# Antibody Fv mutations against ribosomal protein bL17

The target was large ribosomal subunit protein bL17 from Aliarcobacter butzleri.

Target sequence: MRHKHGYRKLSRTSSHRKALLKNLAIAIIEREKIETTVPKAKELKRYIERLVTVARNADFNTHRQVFAALQSKEATKKLINEIAPKYEGRNGGYTSIVKTRIRKGDATPMAFISFI

Starting Fv, numbered sequentially along each chain: VH: DVQLQESGPSLVKPSQTLSLTCSVTGDSMSNFNWSWIRKFPGNRLEYMGYVNINGNAFYNPSLKSRISITRDTSKNQYYLDLNSVTTEDTATYYCANRYLTYWGQGTLVTVSA VL: DIVLTQSPATLSVTPGNSVSLSCRASQSVGRLLHWYQQKSHESPRLLIKYASQLASGIPSRFRGRGRGTRFRLSINSVETEDFGMYFCQQFSSLGTTFGGGTKLEIK

All structures here were predicted, and every binding outcome was computed from them rather than measured.

## Aromatic contacts and the light-chain loops

The first candidate combined heavy-chain F32M, F58V and Y99I with light-chain Y50P. In the heavy chain, F32 had rested on target E88 and G89, F58 on target D59 and F60, and Y99 on target P85 and E88. Light-chain Y50 had hydrogen-bonded to the target's N81 backbone and leaned on its E82. The predicted effect was strongly unfavorable, and the starting design remained the current lead. The candidate had no reliable pose from which to read contacts. Losing so much aromatic surface at once may have been responsible, but no single mutation could be blamed.

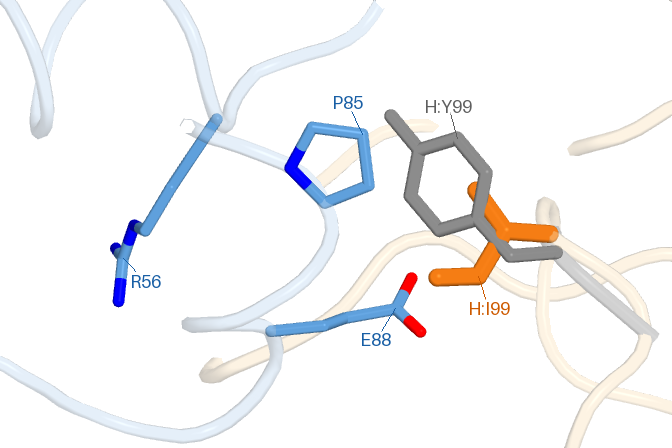
Heavy-chain Y99I near target R56, P85 and E88, with the variant overlaid on the earlier pose (old side chain gray, new one orange, target residues blue). Throughout, dashed lines are the polar contacts of just the one model drawn; the text goes by what most predictions agree on, which may be fewer bonds.

Next came light-chain S92D and S93G in CDR-L3, where neither serine had kept a steady contact with the target. Per the model, predicted binding moved upward, and this candidate became the current lead. The light-chain G93 backbone hydrogen-bonded to target N81, light-chain D92 grazed the same residue, and light-chain L94 came to rest on target F60. Glycine's flexibility may have helped the loop reach the N81 helix, though the mutations were not tested apart.

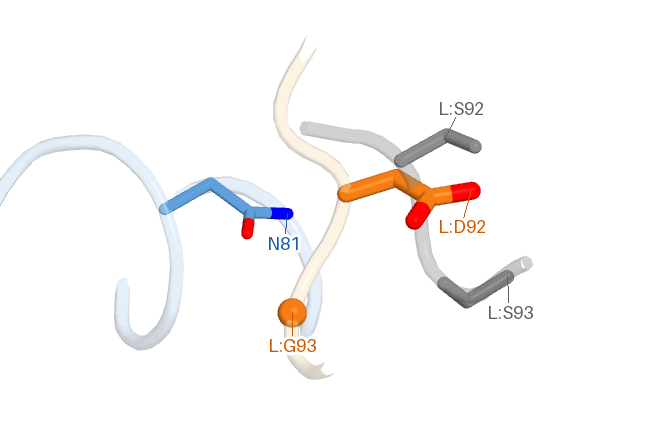
Light-chain S92D and S93G beside target N81, with the old binder overlaid on the new pose.

## Around the target's N57–F60 loop

Heavy-chain N33G was paired with light-chain L94Y. The asparagine, in CDR-H1, had hydrogen-bonded to the target backbone at R56 and A58, lain against A58, and bonded through its own backbone to target E88. The leucine had touched target D59 and F60. In simulations of the complex, this candidate was predicted to bind less favorably than the current lead. Heavy-chain G33 only brushed target E88, and light-chain Y94 kept contact with target F60. Heavy-chain Y50 and N52 lost contacts with target A58. Glycine has no amide side chain to offer the target backbone, a plausible cause that this pair alone could not establish.

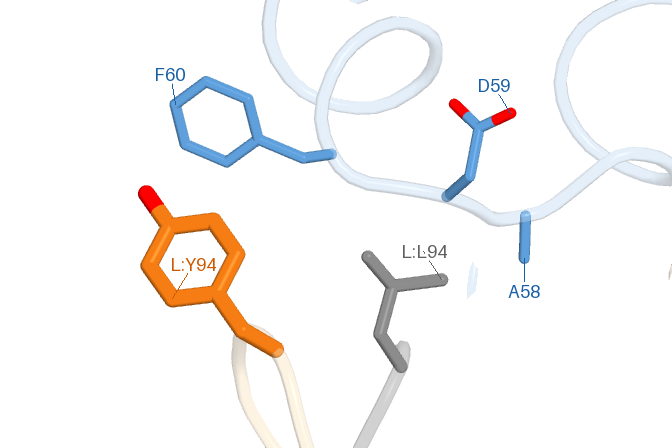
Light-chain L94Y with target A58, D59 and F60.

Another candidate carried heavy-chain N31T and N52V with light-chain L32S and F91L. Heavy-chain N31 had made backbone hydrogen bonds to target R56 and G89, while heavy-chain N52 had hydrogen-bonded to target N57, D59 and the A58 backbone. Light-chain L32 had lain against target N81, which light-chain F91 had only skimmed. With these mutations, binding was expected to weaken sharply. Heavy-chain T31 preserved the backbone bonds, light-chain S32 bonded to the target's N81 backbone, and light-chain L91 reached target P85. Heavy-chain V52, however, merely touched target N57, and heavy-chain N33 and I53 also lost hydrogen bonds to that loop. The missing amide at position 52 was a likely contributor, though not an isolated one.

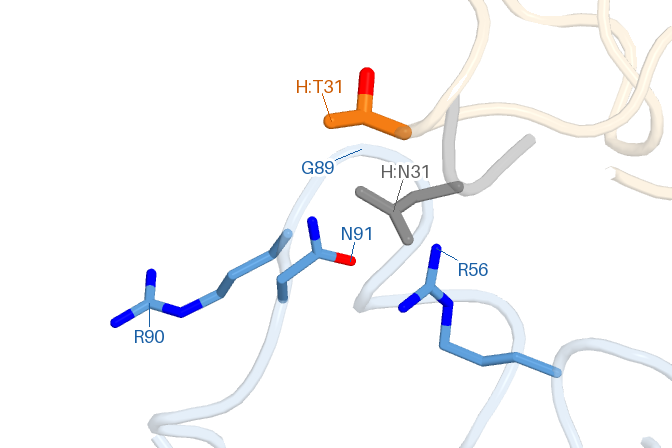
Heavy-chain N31T with target R56, G89, R90 and N91.

Heavy-chain F58M replaced a CDR-H2 ring that had covered target D59 and F60. The mutation had essentially no predicted effect, and the current lead stayed. Methionine touched only target D59, suggesting that the ring's contact with F60 was dispensable.

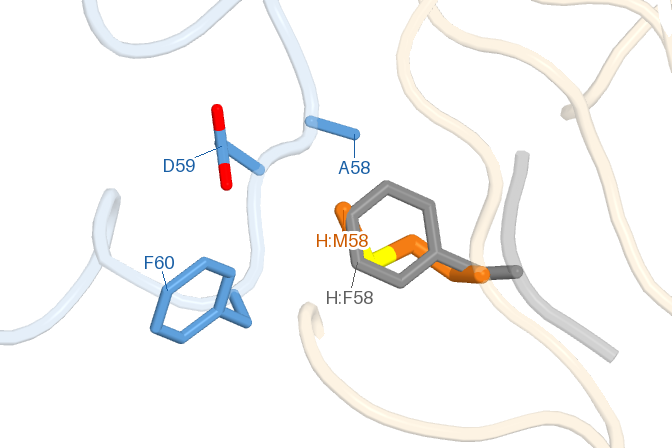
Heavy-chain F58M with target A58, D59 and F60.

Light-chain L94Y was then tried alone, again replacing the leucine against target D59 and F60. Modelled binding moved neither up nor down to any clear degree, and the mutation was not kept. The tyrosine made no lasting contact, so the position seemed to contribute little. This pointed to heavy-chain N33G as the probable cause of the earlier pair's decline.

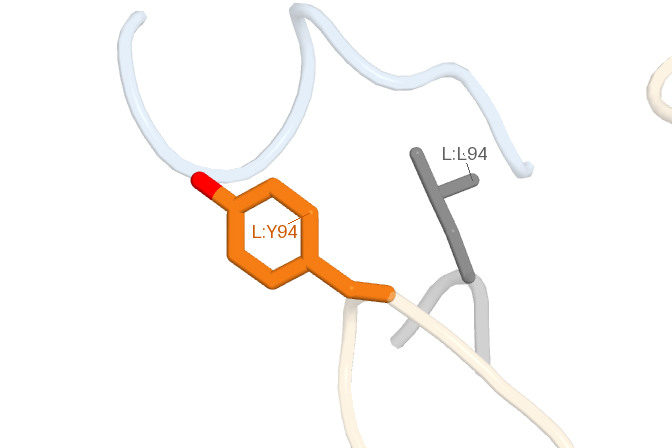
Light-chain L94Y, with the old binder overlaid on the new pose and no target residue close enough to be drawn.

## CDR-H3 and the neighboring loops

Heavy-chain R98K changed a CDR-H3 arginine that had made only glancing contact with target A58 and E88. In simulations, the candidate was predicted to bind about as favorably as the current lead, which was retained. Lysine settled against target A58. Both side chains are long and positively charged, which may explain why the exchange mattered little.

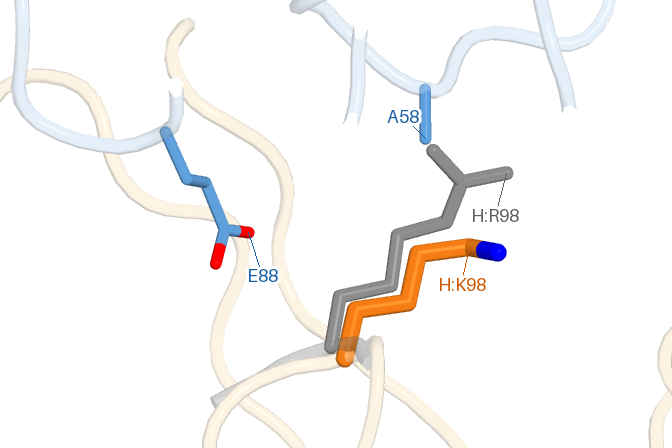
Heavy-chain R98K with target A58 and E88.

Heavy-chain I53L and F58M were combined with light-chain L32V and F91H. Heavy-chain I53 had nestled against target R56 and N57, with a backbone hydrogen bond to N57, and heavy-chain F58 had covered target D59 and F60. Light-chain L32 and F91 had met target N81, the latter only faintly. Binding was predicted to improve with this set, and all four mutations entered the current lead.

Heavy-chain L53 kept the isoleucine's contacts, heavy-chain M58 brushed target A58 and F60, and light-chain V32 touched target E82. Light-chain H91 pressed against target N81 and hydrogen-bonded to its backbone, while light-chain D92 gained a hydrogen bond to the same residue. Heavy-chain N54 lost its backbone bond to target N57. Histidine offers a ring that can also donate a hydrogen bond, so a better polar fit around N81 was a plausible explanation. Only F58M had been tested alone, without a predicted gain.

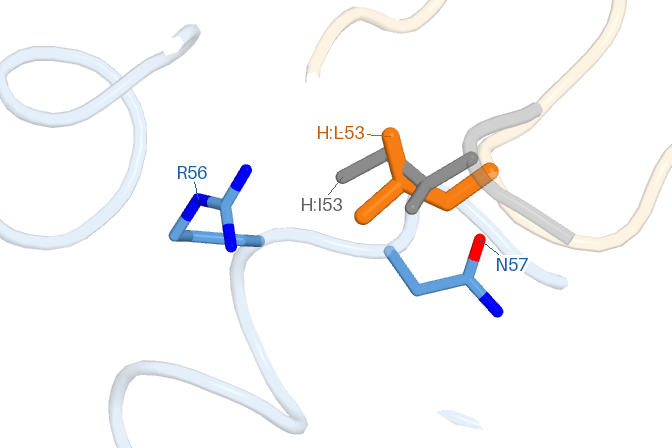
Heavy-chain I53L with target R56 and N57.

Heavy-chain Y99V shortened the CDR-H3 residue lying on target P85 and E88. The computed effect was unfavorable. Valine still touched both, and heavy-chain R98 gained contact with target A58, so the contacts did not explain the decline. A broad aromatic ring may cover a proline better than a small branched side chain can.

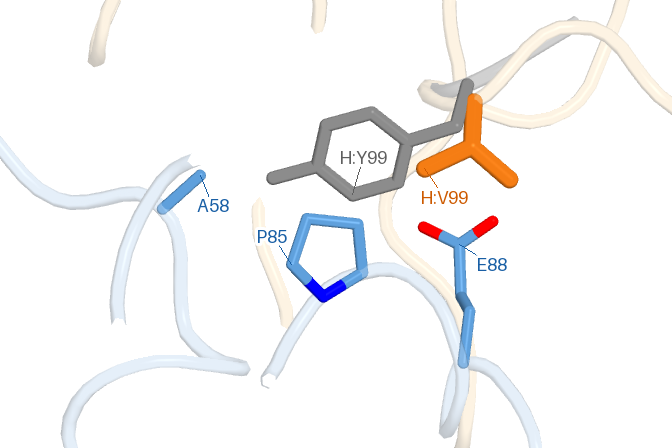
Heavy-chain Y99V with target A58, P85 and E88.

## CDR-H2 and its partners

Heavy-chain Y50D came with light-chain D92N. The tyrosine had rested on target A58 and hydrogen-bonded to its backbone, and the aspartate had bonded to target N81. Per the model, predicted binding stayed roughly level, and neither mutation was carried forward. Each new residue only grazed its former partner. Heavy-chain N33, N52 and M58 closed onto target A58, while heavy-chain N56 and light-chain L94 lost their contacts with target D59. The gains and losses may have offset one another.

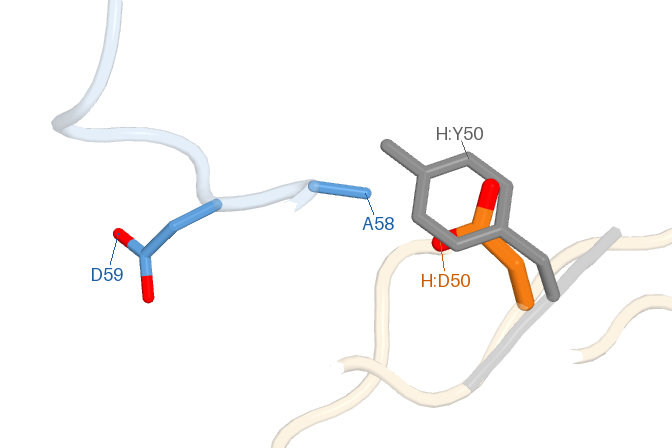
Heavy-chain Y50D with target A58 and D59.

Heavy-chain N31M and N52L replaced two asparagines. The former had bonded to target N91 and, through its backbone, to target R56 and G89. The latter had bonded to target N57, D59 and the A58 backbone. The candidate was predicted to bind far less favorably than the current lead. Heavy-chain M31 kept the backbone bonds but only touched target N91, and heavy-chain L52 lay on target N57 and D59 without hydrogen bonding. Heavy-chain N33 also lost its bond to the target's A58 backbone and one to target E88. A new salt bridge from light-chain D92 to target K77 did not make up the difference. Nonpolar side chains probably left the target's polar groups poorly satisfied, though the mutations' shares were unknown.

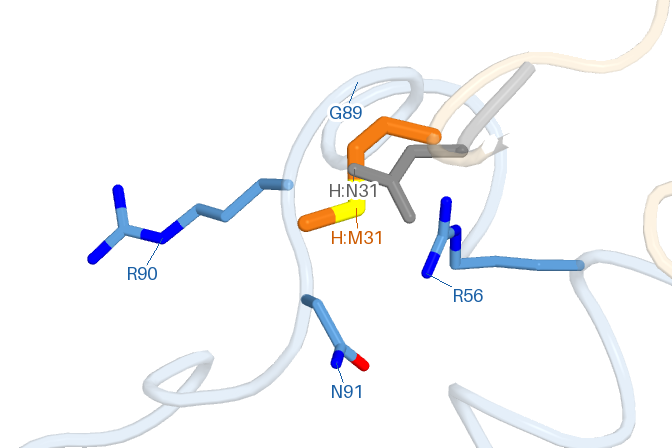
Heavy-chain N31M with target R56, G89, R90 and N91.

Heavy-chain N54D altered a residue in faint contact with target N57. With it, binding was expected to stay about the same, and the current lead was unchanged. The aspartate hydrogen-bonded to target N57 but sat near the negatively charged target D59, so repulsion may have cancelled the benefit.

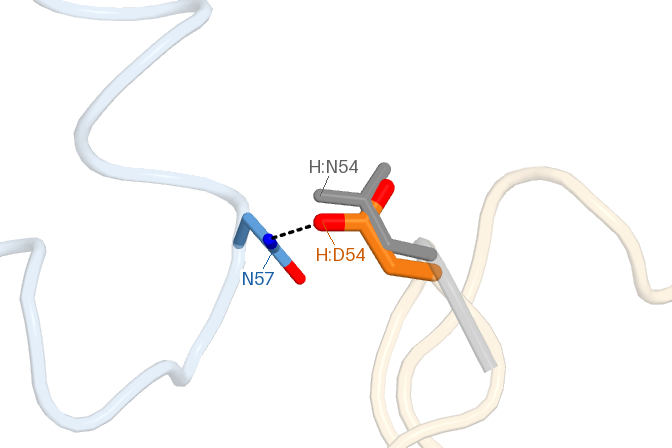
Heavy-chain N54D beside target N57.

A further candidate joined heavy-chain N52D to light-chain H91E, D92Y and G93A. Heavy-chain N52 had hydrogen-bonded along target N57, A58 and D59, and all three light-chain residues had bonded to target N81. The prediction was strongly unfavorable, and no dependable pose emerged. The new carboxylates may have been poor partners for target D59 and the N81 backbone, and alanine may have stiffened CDR-L3, but these possibilities could not be separated.

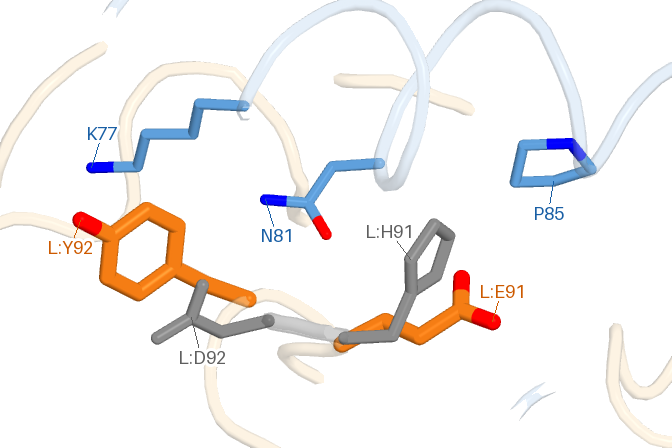
Light-chain D92Y and H91E near target K77, N81 and P85, with the variant overlaid on the earlier pose.

Heavy-chain N52F changed only the asparagine that bonded to target N57, D59 and the A58 backbone. Modelled binding moved downward. Phenylalanine spread across all three residues without hydrogen bonding, and heavy-chain N33 lost its bonds to target A58 and E88. Every candidate that replaced heavy-chain N52 had fared worse in the predictions, and this one isolated the position. Its small, neutral amide apparently both matched the loop and helped keep heavy-chain N33 in place.

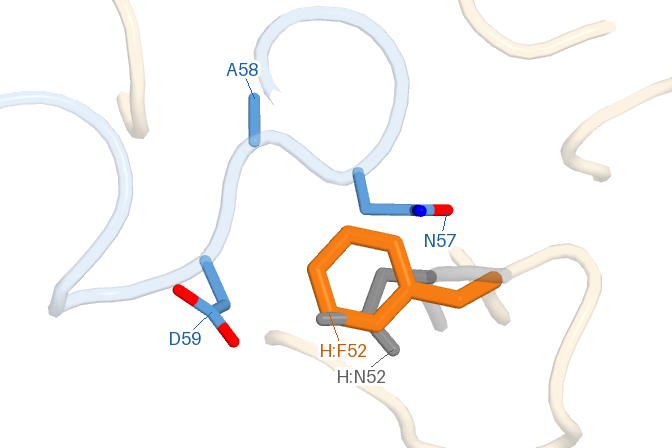
Heavy-chain N52F with target N57, A58 and D59.

Heavy-chain Y50V replaced the tyrosine that leaned on target A58 and bonded to its backbone. In simulations, this candidate was predicted to bind more favorably, and it became the current lead. Valine gave up the hydrogen bond but stayed against target A58, and heavy-chain N33 and N52 moved onto that alanine, while heavy-chain N56 lost its bond to target D59. A smaller side chain probably made room for its neighbors. Y50D had allowed similar packing without a predicted gain, perhaps because aspartate suited the alanine's methyl group less well, although light-chain D92N clouded that comparison.

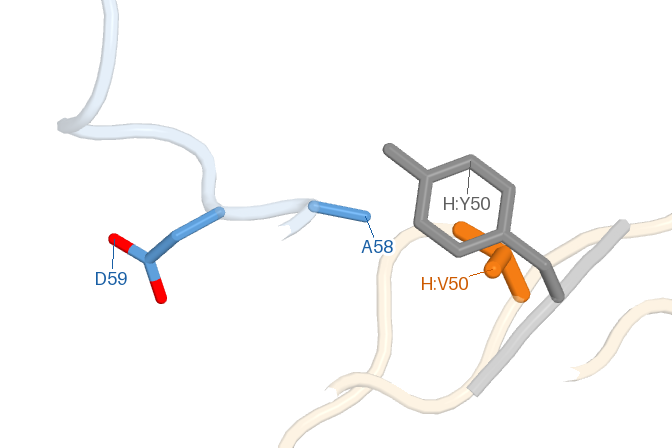
Heavy-chain Y50V with target A58 and D59.

## The assembled interface

The Y50V candidate was the best overall, with a confidently modelled interface and far better predicted binding than the starting design. It carried heavy-chain Y50V, I53L and F58M, and light-chain L32V, F91H, S92D and S93G.

Final sequence: VH: DVQLQESGPSLVKPSQTLSLTCSVTGDSMSNFNWSWIRKFPGNRLEYMGVVNLNGNAMYNPSLKSRISITRDTSKNQYYLDLNSVTTEDTATYYCANRYLTYWGQGTLVTVSA VL: DIVLTQSPATLSVTPGNSVSLSCRASQSVGRVLHWYQQKSHESPRLLIKYASQLASGIPSRFRGRGRGTRFRLSINSVETEDFGMYFCQQHDGLGTTFGGGTKLEIK

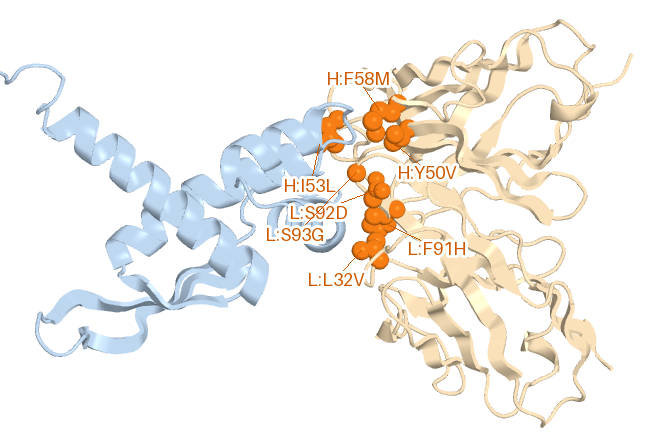
The whole final complex, with the target pale blue, the binder pale orange, and side chains that differ from the start as orange spheres.

The predictions favored small, neutral hydrogen-bonding side chains against the target's R56–D59 stretch, especially heavy-chain N52 and probably N33. Beside them, they favored a compact nonpolar residue at heavy-chain position 50 against target A58, with leucine or isoleucine at position 53 against target R56 and N57. Around target P85, E88 and G89, the favored design kept aromatic heavy-chain Y99 and F32, the backbone bonds of heavy-chain N31, and a hydrogen bond from heavy-chain N97. In the models, target N81 was best served by hydrogen bonds from light-chain Y50, H91 and the G93 backbone, although their individual contributions were not isolated.

The substitutions tried at heavy-chain positions 54, 58 and 98 and light-chain position 94 made little predicted difference on their own. The predictions argued against replacing heavy-chain N52 with a nonpolar residue, stripping the side chain from heavy-chain N33, shrinking heavy-chain Y99, or removing several aromatic contacts together, and they showed no benefit from adding negative charge near target D59.